Mutations of a minibinder against ribosomal protein bS6

The binder covers a largely hydrophobic stretch of β-sheet, a neighbouring helix and nearby loops on small ribosomal subunit protein bS6 from Chloroflexota. It is 75 residues long and meets this surface through a loop and two helices. All structures and binding outcomes here are computed, not measured.

Target sequence: MKRYELMWIIGGLLDDQAAEESLSNVTKSISLPKKSKITKAEIWAKRKLSYIINNFEEGTYFLADIEAEPESIIQLENILKENVSVIRHLITIKEKFKPYKVSTK

Starting binder: GPSKKIILKREDGKAFVYVDGKKYDISDPNYNSVDIHAYLLDNFTSEQIEEYRKREIKVFLDGPEALEDVELIAN

This is the structural model for those sequences.
């Protein structure tokens, strides 16, 4: 598994209860047994969008840390794309490359 | 032989990333990161991946006009 950061936006300014329910629903949908797990998740911000998306001018922003098999990222992208409430998402890599090692024996 | 590179360029009100002649609009709401991220993991240092990641996040938060143009060349 490698480490990723996930960000997503729900259209509109959700109140705290709606935001917590949405956070729970989205994180459950992307927690795939043996493929991905959420290690941290939070409501990040409620603000005006920097640009209009799907006729929304405001959104509720979420942030999560996720551990996932690299091969599962396509499936996660599709789950988020198919969620009609999610107007935008971004999965970013957080795993560092290991440097090439030469045997010294 | 030519080094692997990735070009980030703001043009036509969009944030584009070029990888080996393929063009990706990372400001598209339907953007899929998998191909670009696989290329980064295979060819670039952790420091270069972080430079790409910071720019990708800026576009996500602030829109395509927030993209700072850059060329990253694999070491």
């Amino acid at each position: 598994m490698k480490r990723y950061e996930l960000m997503w936006i729900i259209g509109g300014l959700l109140d705290d209860q709606a935001a917590e329910e949405s956070l729970s629903n989205v994180t459950k949908s992307i927690s795939l047994p043996k493929k991905s797990k959420i290690t941290k998740a939070e409501i990040w911000a409620k603000r005006k969008l920097s640009y209009i998306i799907n006729n929304f001018e405001e959104g509720t922003y979420f942030l999560a840390d996720i551990e996932a098999e690299p091969e599962s990222i396509i499936q996660l992208e599709n789950i988020l794309k198919e969620n009609v409430s999610v107007i935008r998402h971004l999965i970013t890599i957080k795993e560092k490359f290991k440097p090439y090692k030469v045997s010294t024996k | 032989g030519p080094s692997k590179k990735i070009i980030l360029k703001r043009e036509d009100g969009k944030a584009f990333v070029y990888v080996d002649g393929k063009k990706y609009d990372i400001s598209d709401p339907n953007y899929n990161s998998v191909d670009i991220h696989a290329y980064l993991l295979d060819n670039f240092t952790s420091e270069q991946i972080e430079e790409y990641r910071k720019r990708e996040i800026k576009v996500f938060l602030d829109g395509p006009e927030a993209l700072e143009d850059v060329e990253l060349i694999a070491n």

Each variant is made from, and compared with, the template, meaning the best design so far. Mutated positions always belong to the binder.

1. The mutation is N to T at position 32, in the loop, where asparagine only grazes target E77. With this change, recognition of the target is predicted to improve. T32 hydrogen-bonds to target E77, and binder N30 gains a backbone hydrogen bond with target K81, which may fasten the loop to the target helix. T32 enters the template.

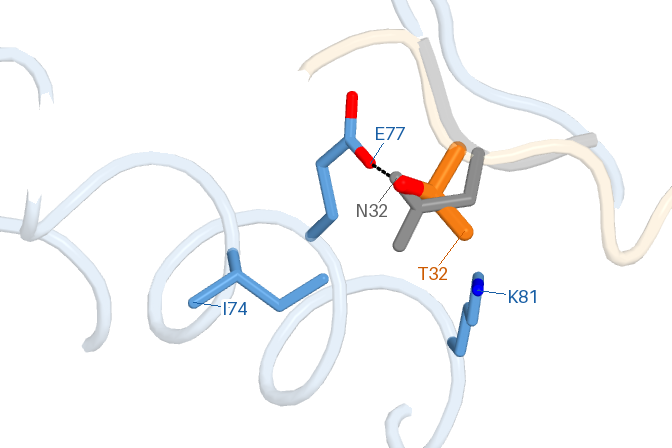
N to T at position 32, with the old side chain gray, the new one orange, and target I74, E77 and K81 blue. Only one of the repeated predictions is pictured each time, with dashes for its possible hydrogen bonds; only those that persist from model to model count as bonds in the text.

2. A to L at position 38 alters a helix 1 residue with no lasting target contact. The computed verdict is reduced binding. L38 just brushes target P70, while binder I57 loses its packing against target T92, so the added bulk may disturb how the helices sit. A38 stays.

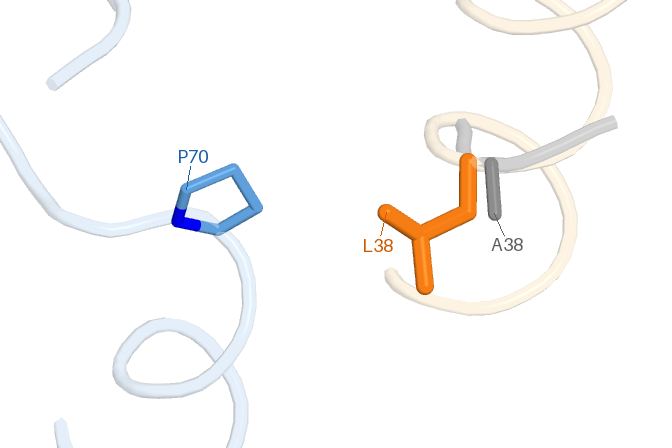
A to L at position 38, beside target P70.

3. H to Y at position 37 replaces a helix 1 histidine that lies against target T92 and I93 and hydrogen-bonds to the backbone of target I91. Once it is made, the binder is expected to grip about as tightly as the template. Y37 keeps the packing without the hydrogen bond, suggesting that this bond is dispensable. The template is unchanged.

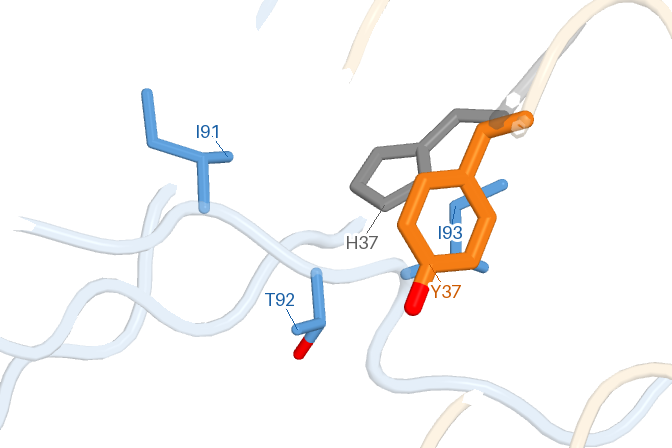
H to Y at position 37, with target I91, T92 and I93.

4. This variant pairs L to Y at position 41, in helix 1, with I to A at position 57, in helix 2. L41 rests on target I93, and I57 on target M7 and T92. Predicted affinity declines from the template. The model finds no reliable arrangement of the complex, so contacts cannot explain the loss. Neither mutation is kept.

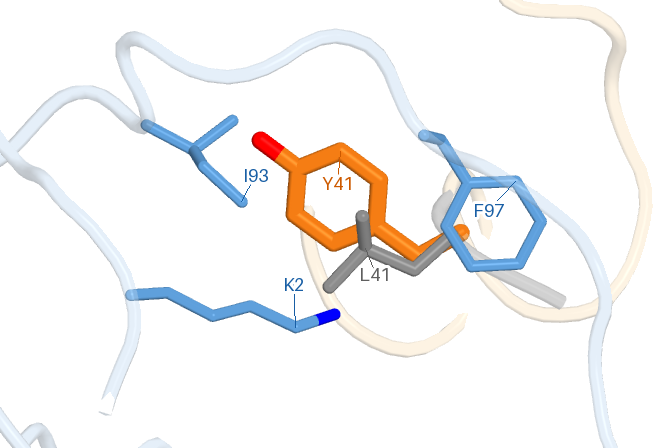
L to Y at position 41, with target K2, I93 and F97.

5. Helix 2 takes E to I at position 56 and F to Y at position 60. E56 touches target L90, while F60 sits among target M7, I9, R88, H89 and L90. Calculations indicate that the pair strongly disfavors complex formation. The binder cannot be placed with confidence, and this variant cannot separate the two effects. Both are dropped.

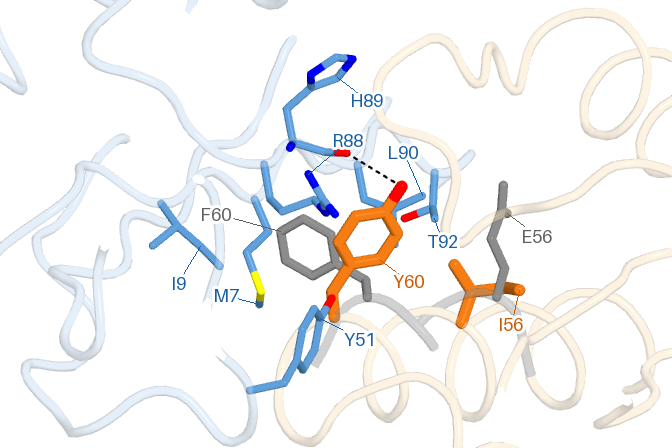
E to I at position 56 and F to Y at position 60, with target residues including M7, I9 and L90.

6. Y to R at position 31, in the loop, comes with I to L at position 49, in helix 2. Y31 lightly contacts target E77, K81, H89 and L90, and I49 leans on target I93. Against the template, the variant is predicted to bind far more weakly. No dependable pose emerges. A positive charge near target K81 could be unfavorable, but neither mutation is tested alone. The template stands.

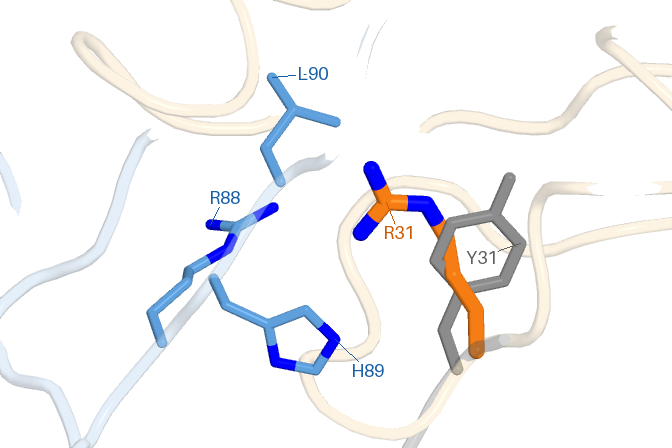
Y to R at position 31, with target R88, H89 and L90.

7. N to I at position 30 changes the loop residue that shares a backbone hydrogen bond with target K81. Should it be made, predicted recognition continues essentially unaltered. I30 packs against that lysine instead, perhaps trading a polar contact for a comparable nonpolar one. N30 stays.

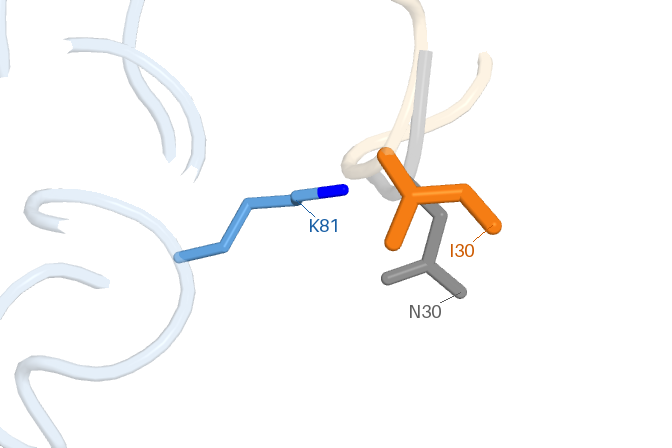
N to I at position 30, beside target K81.

8. The mutations are S to R at position 33 and E to W at position 56. Loop residue S33 hydrogen-bonds to target E77, and E56 lies against target L90. The modelled verdict is greatly reduced binding. With no trustworthy pose, crowding by the two larger side chains is only a possible reason. Neither is carried forward.

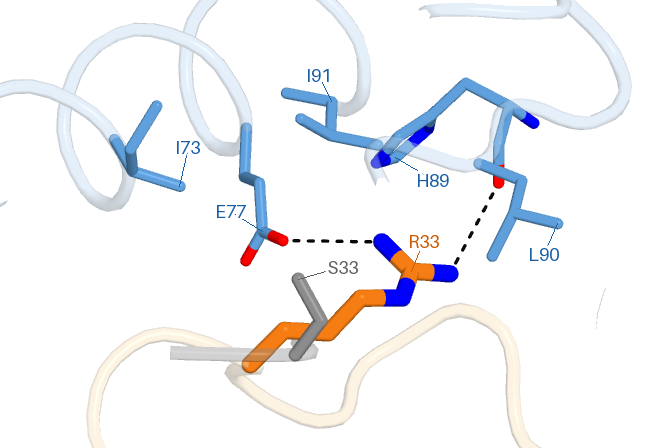
S to R at position 33, with target residues including I73, E77 and L90.

9. H to L at position 37 is combined with E to Q at position 56. H37 contacts target I91, T92 and I93, and E56 touches target L90. Once both are made, the binder is expected to grip more tightly than the template. L37 nestles against target Y4, I91 and I93, Q56 stays on target L90, and binder V34 gains a backbone hydrogen bond with target E77. Leucine plausibly suits this nonpolar patch, though removing the charge at 56 may also matter. Both join the template.

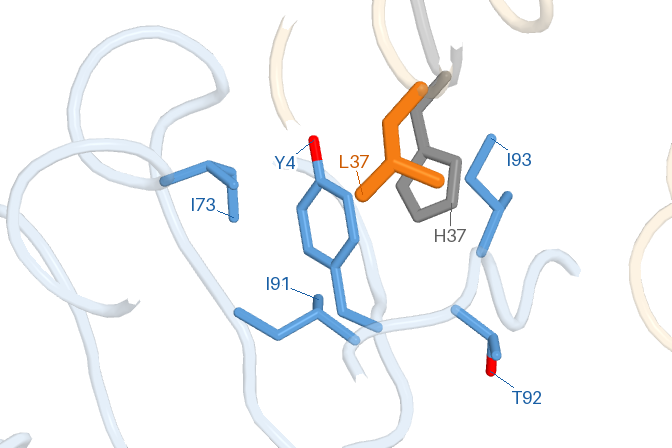
H to L at position 37, with target residues including Y4, I91 and I93.

10. Y to E at position 31 accompanies I to K at position 57. Both old residues make only glancing contacts: Y31 with target E77, K81, H89 and L90, and I57 with target E5, L90 and T92. Predicted affinity falls sharply from the template. The binder docks differently, with E31 making no stable contact and K57 lying on target I93. The original pose may tolerate charge poorly at one or both sites. The pair is discarded.

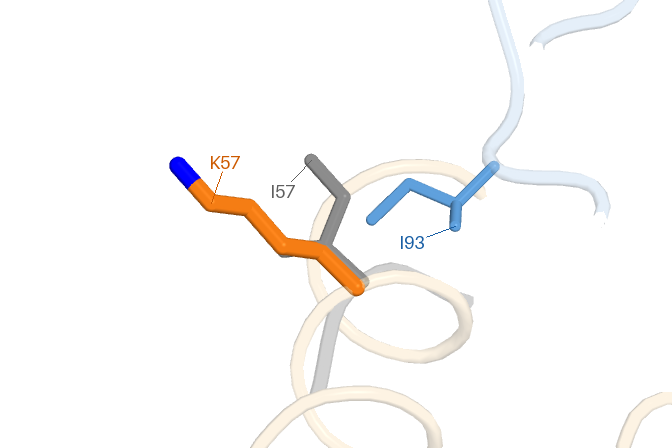
I to K at position 57, with target I93 and the template laid onto the variant's pose.

11. F to Y at position 60 now comes alone. In this template, F60 fills a pocket formed by target M7, W8, I9, Y61, R88, H89 and L90. Calculations indicate that the mutation strongly disfavors complex formation. The pose shifts, Y60 loses touch with target W8, Y61 and H89, and backbone hydrogen bonds with target E77 and K81 disappear. The pocket apparently accommodates the extra hydroxyl poorly, which could also account for variant 5. F60 stays.

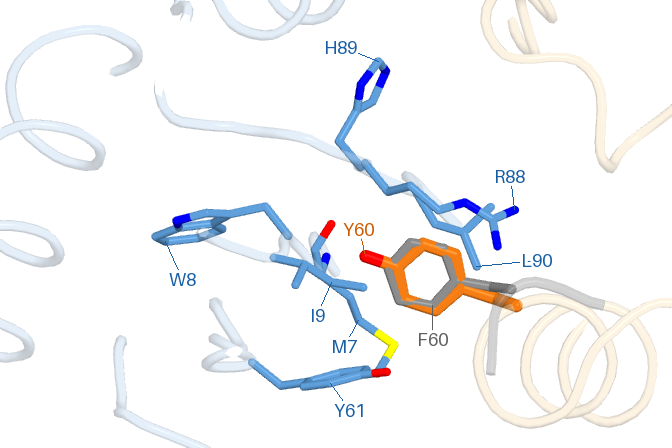
F to Y at position 60, with target residues including M7, W8, I9 and Y61.

12. V to Y at position 34, in helix 1, is paired with F to I at position 60. V34 lies against target I73 and I74, and F60 occupies its pocket. So, variant versus template: the variant is predicted to bind more weakly. In a different pose, Y34 meets target E5, L63 and D65, while I60 moves to target Y4, P70, I73 and I93. Either more bulk at 34 or loss of the ring at 60 could drive the rearrangement. Neither is kept.

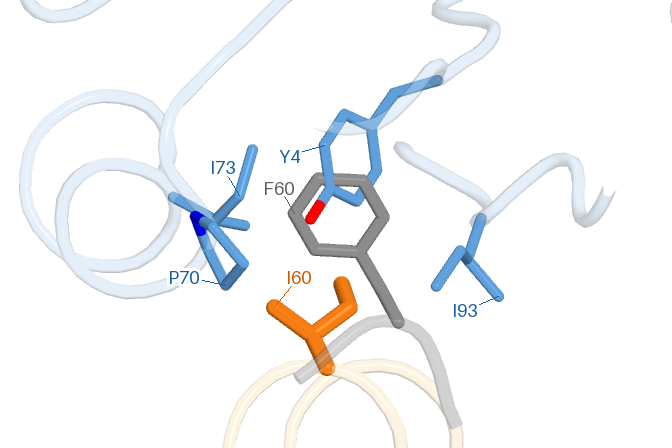
F to I at position 60, with target Y4, P70, I73 and I93 and the template laid onto the variant's pose.

13. F to D at position 60 comes with D to I at position 62. F60 holds the pocket, and D62, also in helix 2, skims target R47 and S50. Should both be made, recognition is predicted to deteriorate severely. The complex has no convincing pose. Burying a carboxylate in a mostly nonpolar pocket would probably be costly, although the part played by I62 is unknown. The template stands.

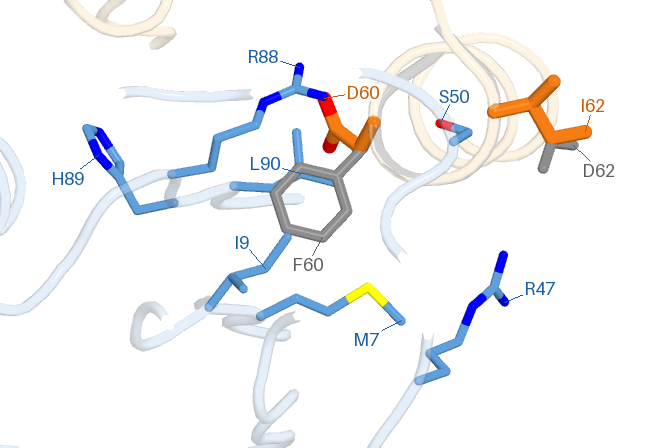
F to D at position 60 and D to I at position 62, laid onto the template's pose, with target residues including M7, I9, R47 and S50.

14. L to M at position 41 is combined with F to S at position 60. L41 touches target I93, and F60 sits in the pocket. The computed verdict is roughly unchanged binding. Yet the binder docks differently: M41 now fills the pocket, while S60 lies by target I93 and hydrogen-bonds to the backbone of target E95 and F97. Methionine seems to stand in for the missing ring, so the result does not show that serine suits the original site. The template is retained.

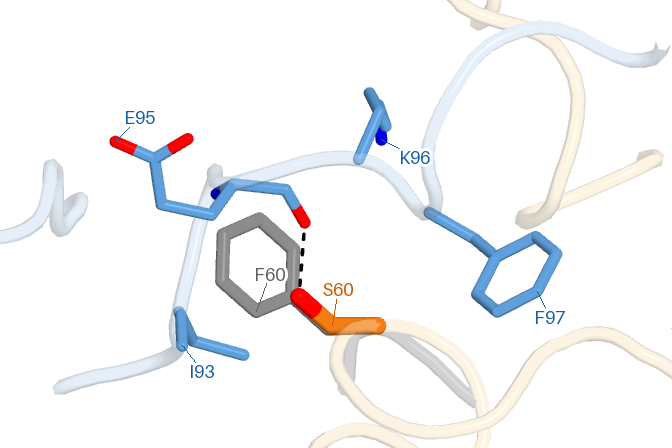
F to S at position 60, with target I93, E95, K96 and F97 and the template laid onto the variant's pose.

15. The loop takes P to V at position 29 and T to F at position 32. P29 grazes target I87 and H89, and T32 hydrogen-bonds to target K81 in this template. With both in place, the modelled grip is looser than the template's. V29 engages target R88 and H89, and F32 rests on target I73 and E77. However, binder N30 and S33 lose their hydrogen bonds to the target helix, which may outweigh the new contacts. Both mutations are dropped.

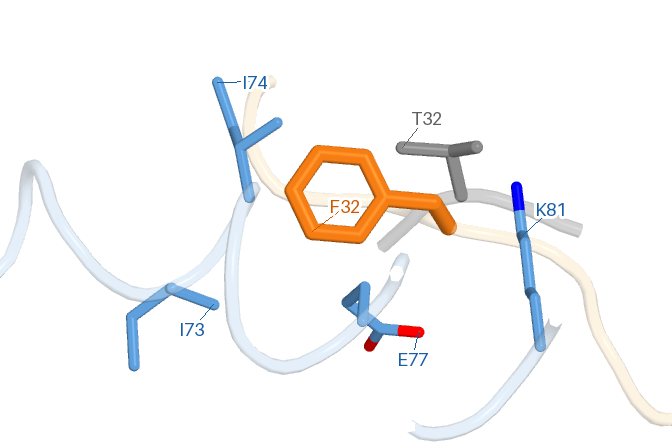
T to F at position 32, with target I73, I74, E77 and K81.

16. V replaces the pocket residue in the single mutation F to V at position 60. Predicted affinity declines from the template. The binder adopts another pose, with V60 against target I93 and E95. Valine is hydrophobic but probably too short to fill the pocket. F60 stays.

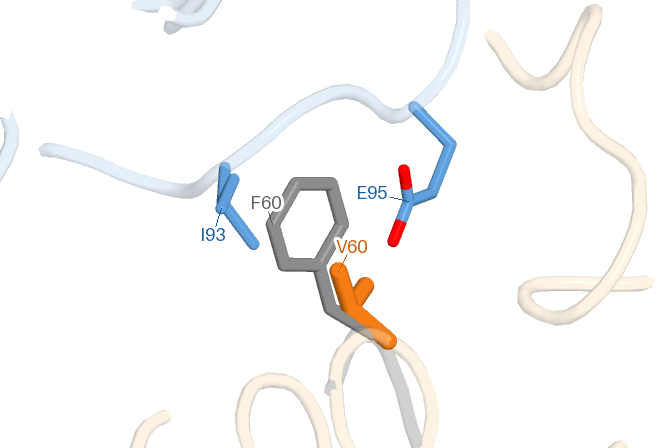
F to V at position 60, with target I93 and E95 and the template laid onto the variant's pose.

17. Helix 1 takes V to A at position 34 and L to E at position 41. V34 touches target I73 and I74 and shares a backbone hydrogen bond with target E77, while L41 rests on target I93. Calculations indicate that the pair strongly favors complex formation. A34 preserves valine's contacts, and E41 stays against target I93 while adding a hydrogen bond to target Y4. Binder T32 gains packing against target I74 and E77, though it and binder R53 each give up a hydrogen bond. Alanine may let the helix settle closer, and glutamate is a good acceptor for a tyrosine hydroxyl, but their contributions are not separated. Both are kept.

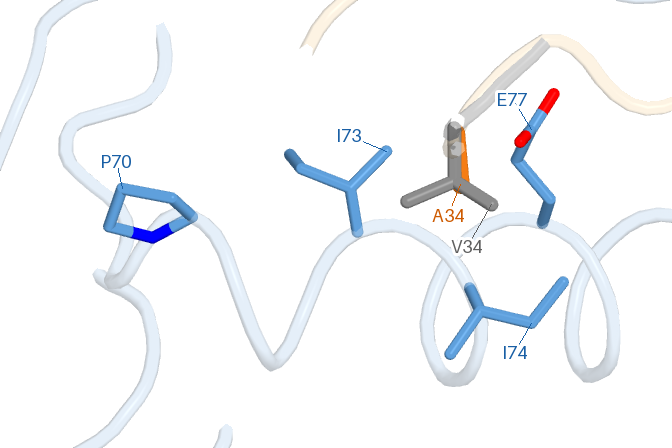
V to A at position 34, with target P70, I73, I74 and E77.

Variant 17 is the best design overall, with a confidently modelled interface and far better predicted binding than the start. It carries T32, A34, L37, E41 and Q56.

Final binder: GPSKKIILKREDGKAFVYVDGKKYDISDPNYTSADILAYLEDNFTSEQIEEYRKRQIKVFLDGPEALEDVELIAN

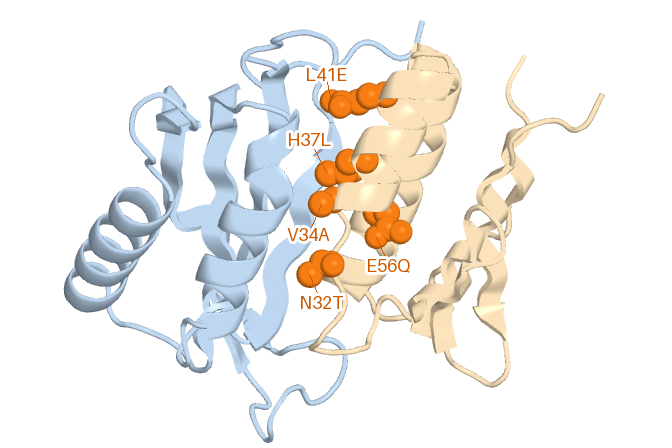
The final complex, with the target pale blue, the binder pale orange and side chains that differ from the start as orange spheres.

The predictions favor, above all, a well-fitting hydrophobic side chain in the target pocket around M7, W8, I9 and L90. Phenylalanine at binder position 60 provides it, whereas tyrosine and valine each lower predicted binding. Nearby, binder L61 lies on target W44 and Y61, and binder R53 and D62 form salt bridges with target E5 and R47, respectively, although none of these contacts is tested alone.

Along the target helix bearing I73, I74, E77 and K81, the predictions favor small binder residues that preserve hydrogen bonding: threonine at 32, serine at 33 and alanine at 34. Facing target Y4 and I93, they favor leucine at 37 and glutamate at 41, with neutral glutamine at 56 over target L90. The choices at 34, 37, 41 and 56 are supported only in pairs. The predictions argue against added bulk at binder position 38 and, less certainly because those mutations are paired, against large side chains at 32 to 34 or charges at 31 and 57.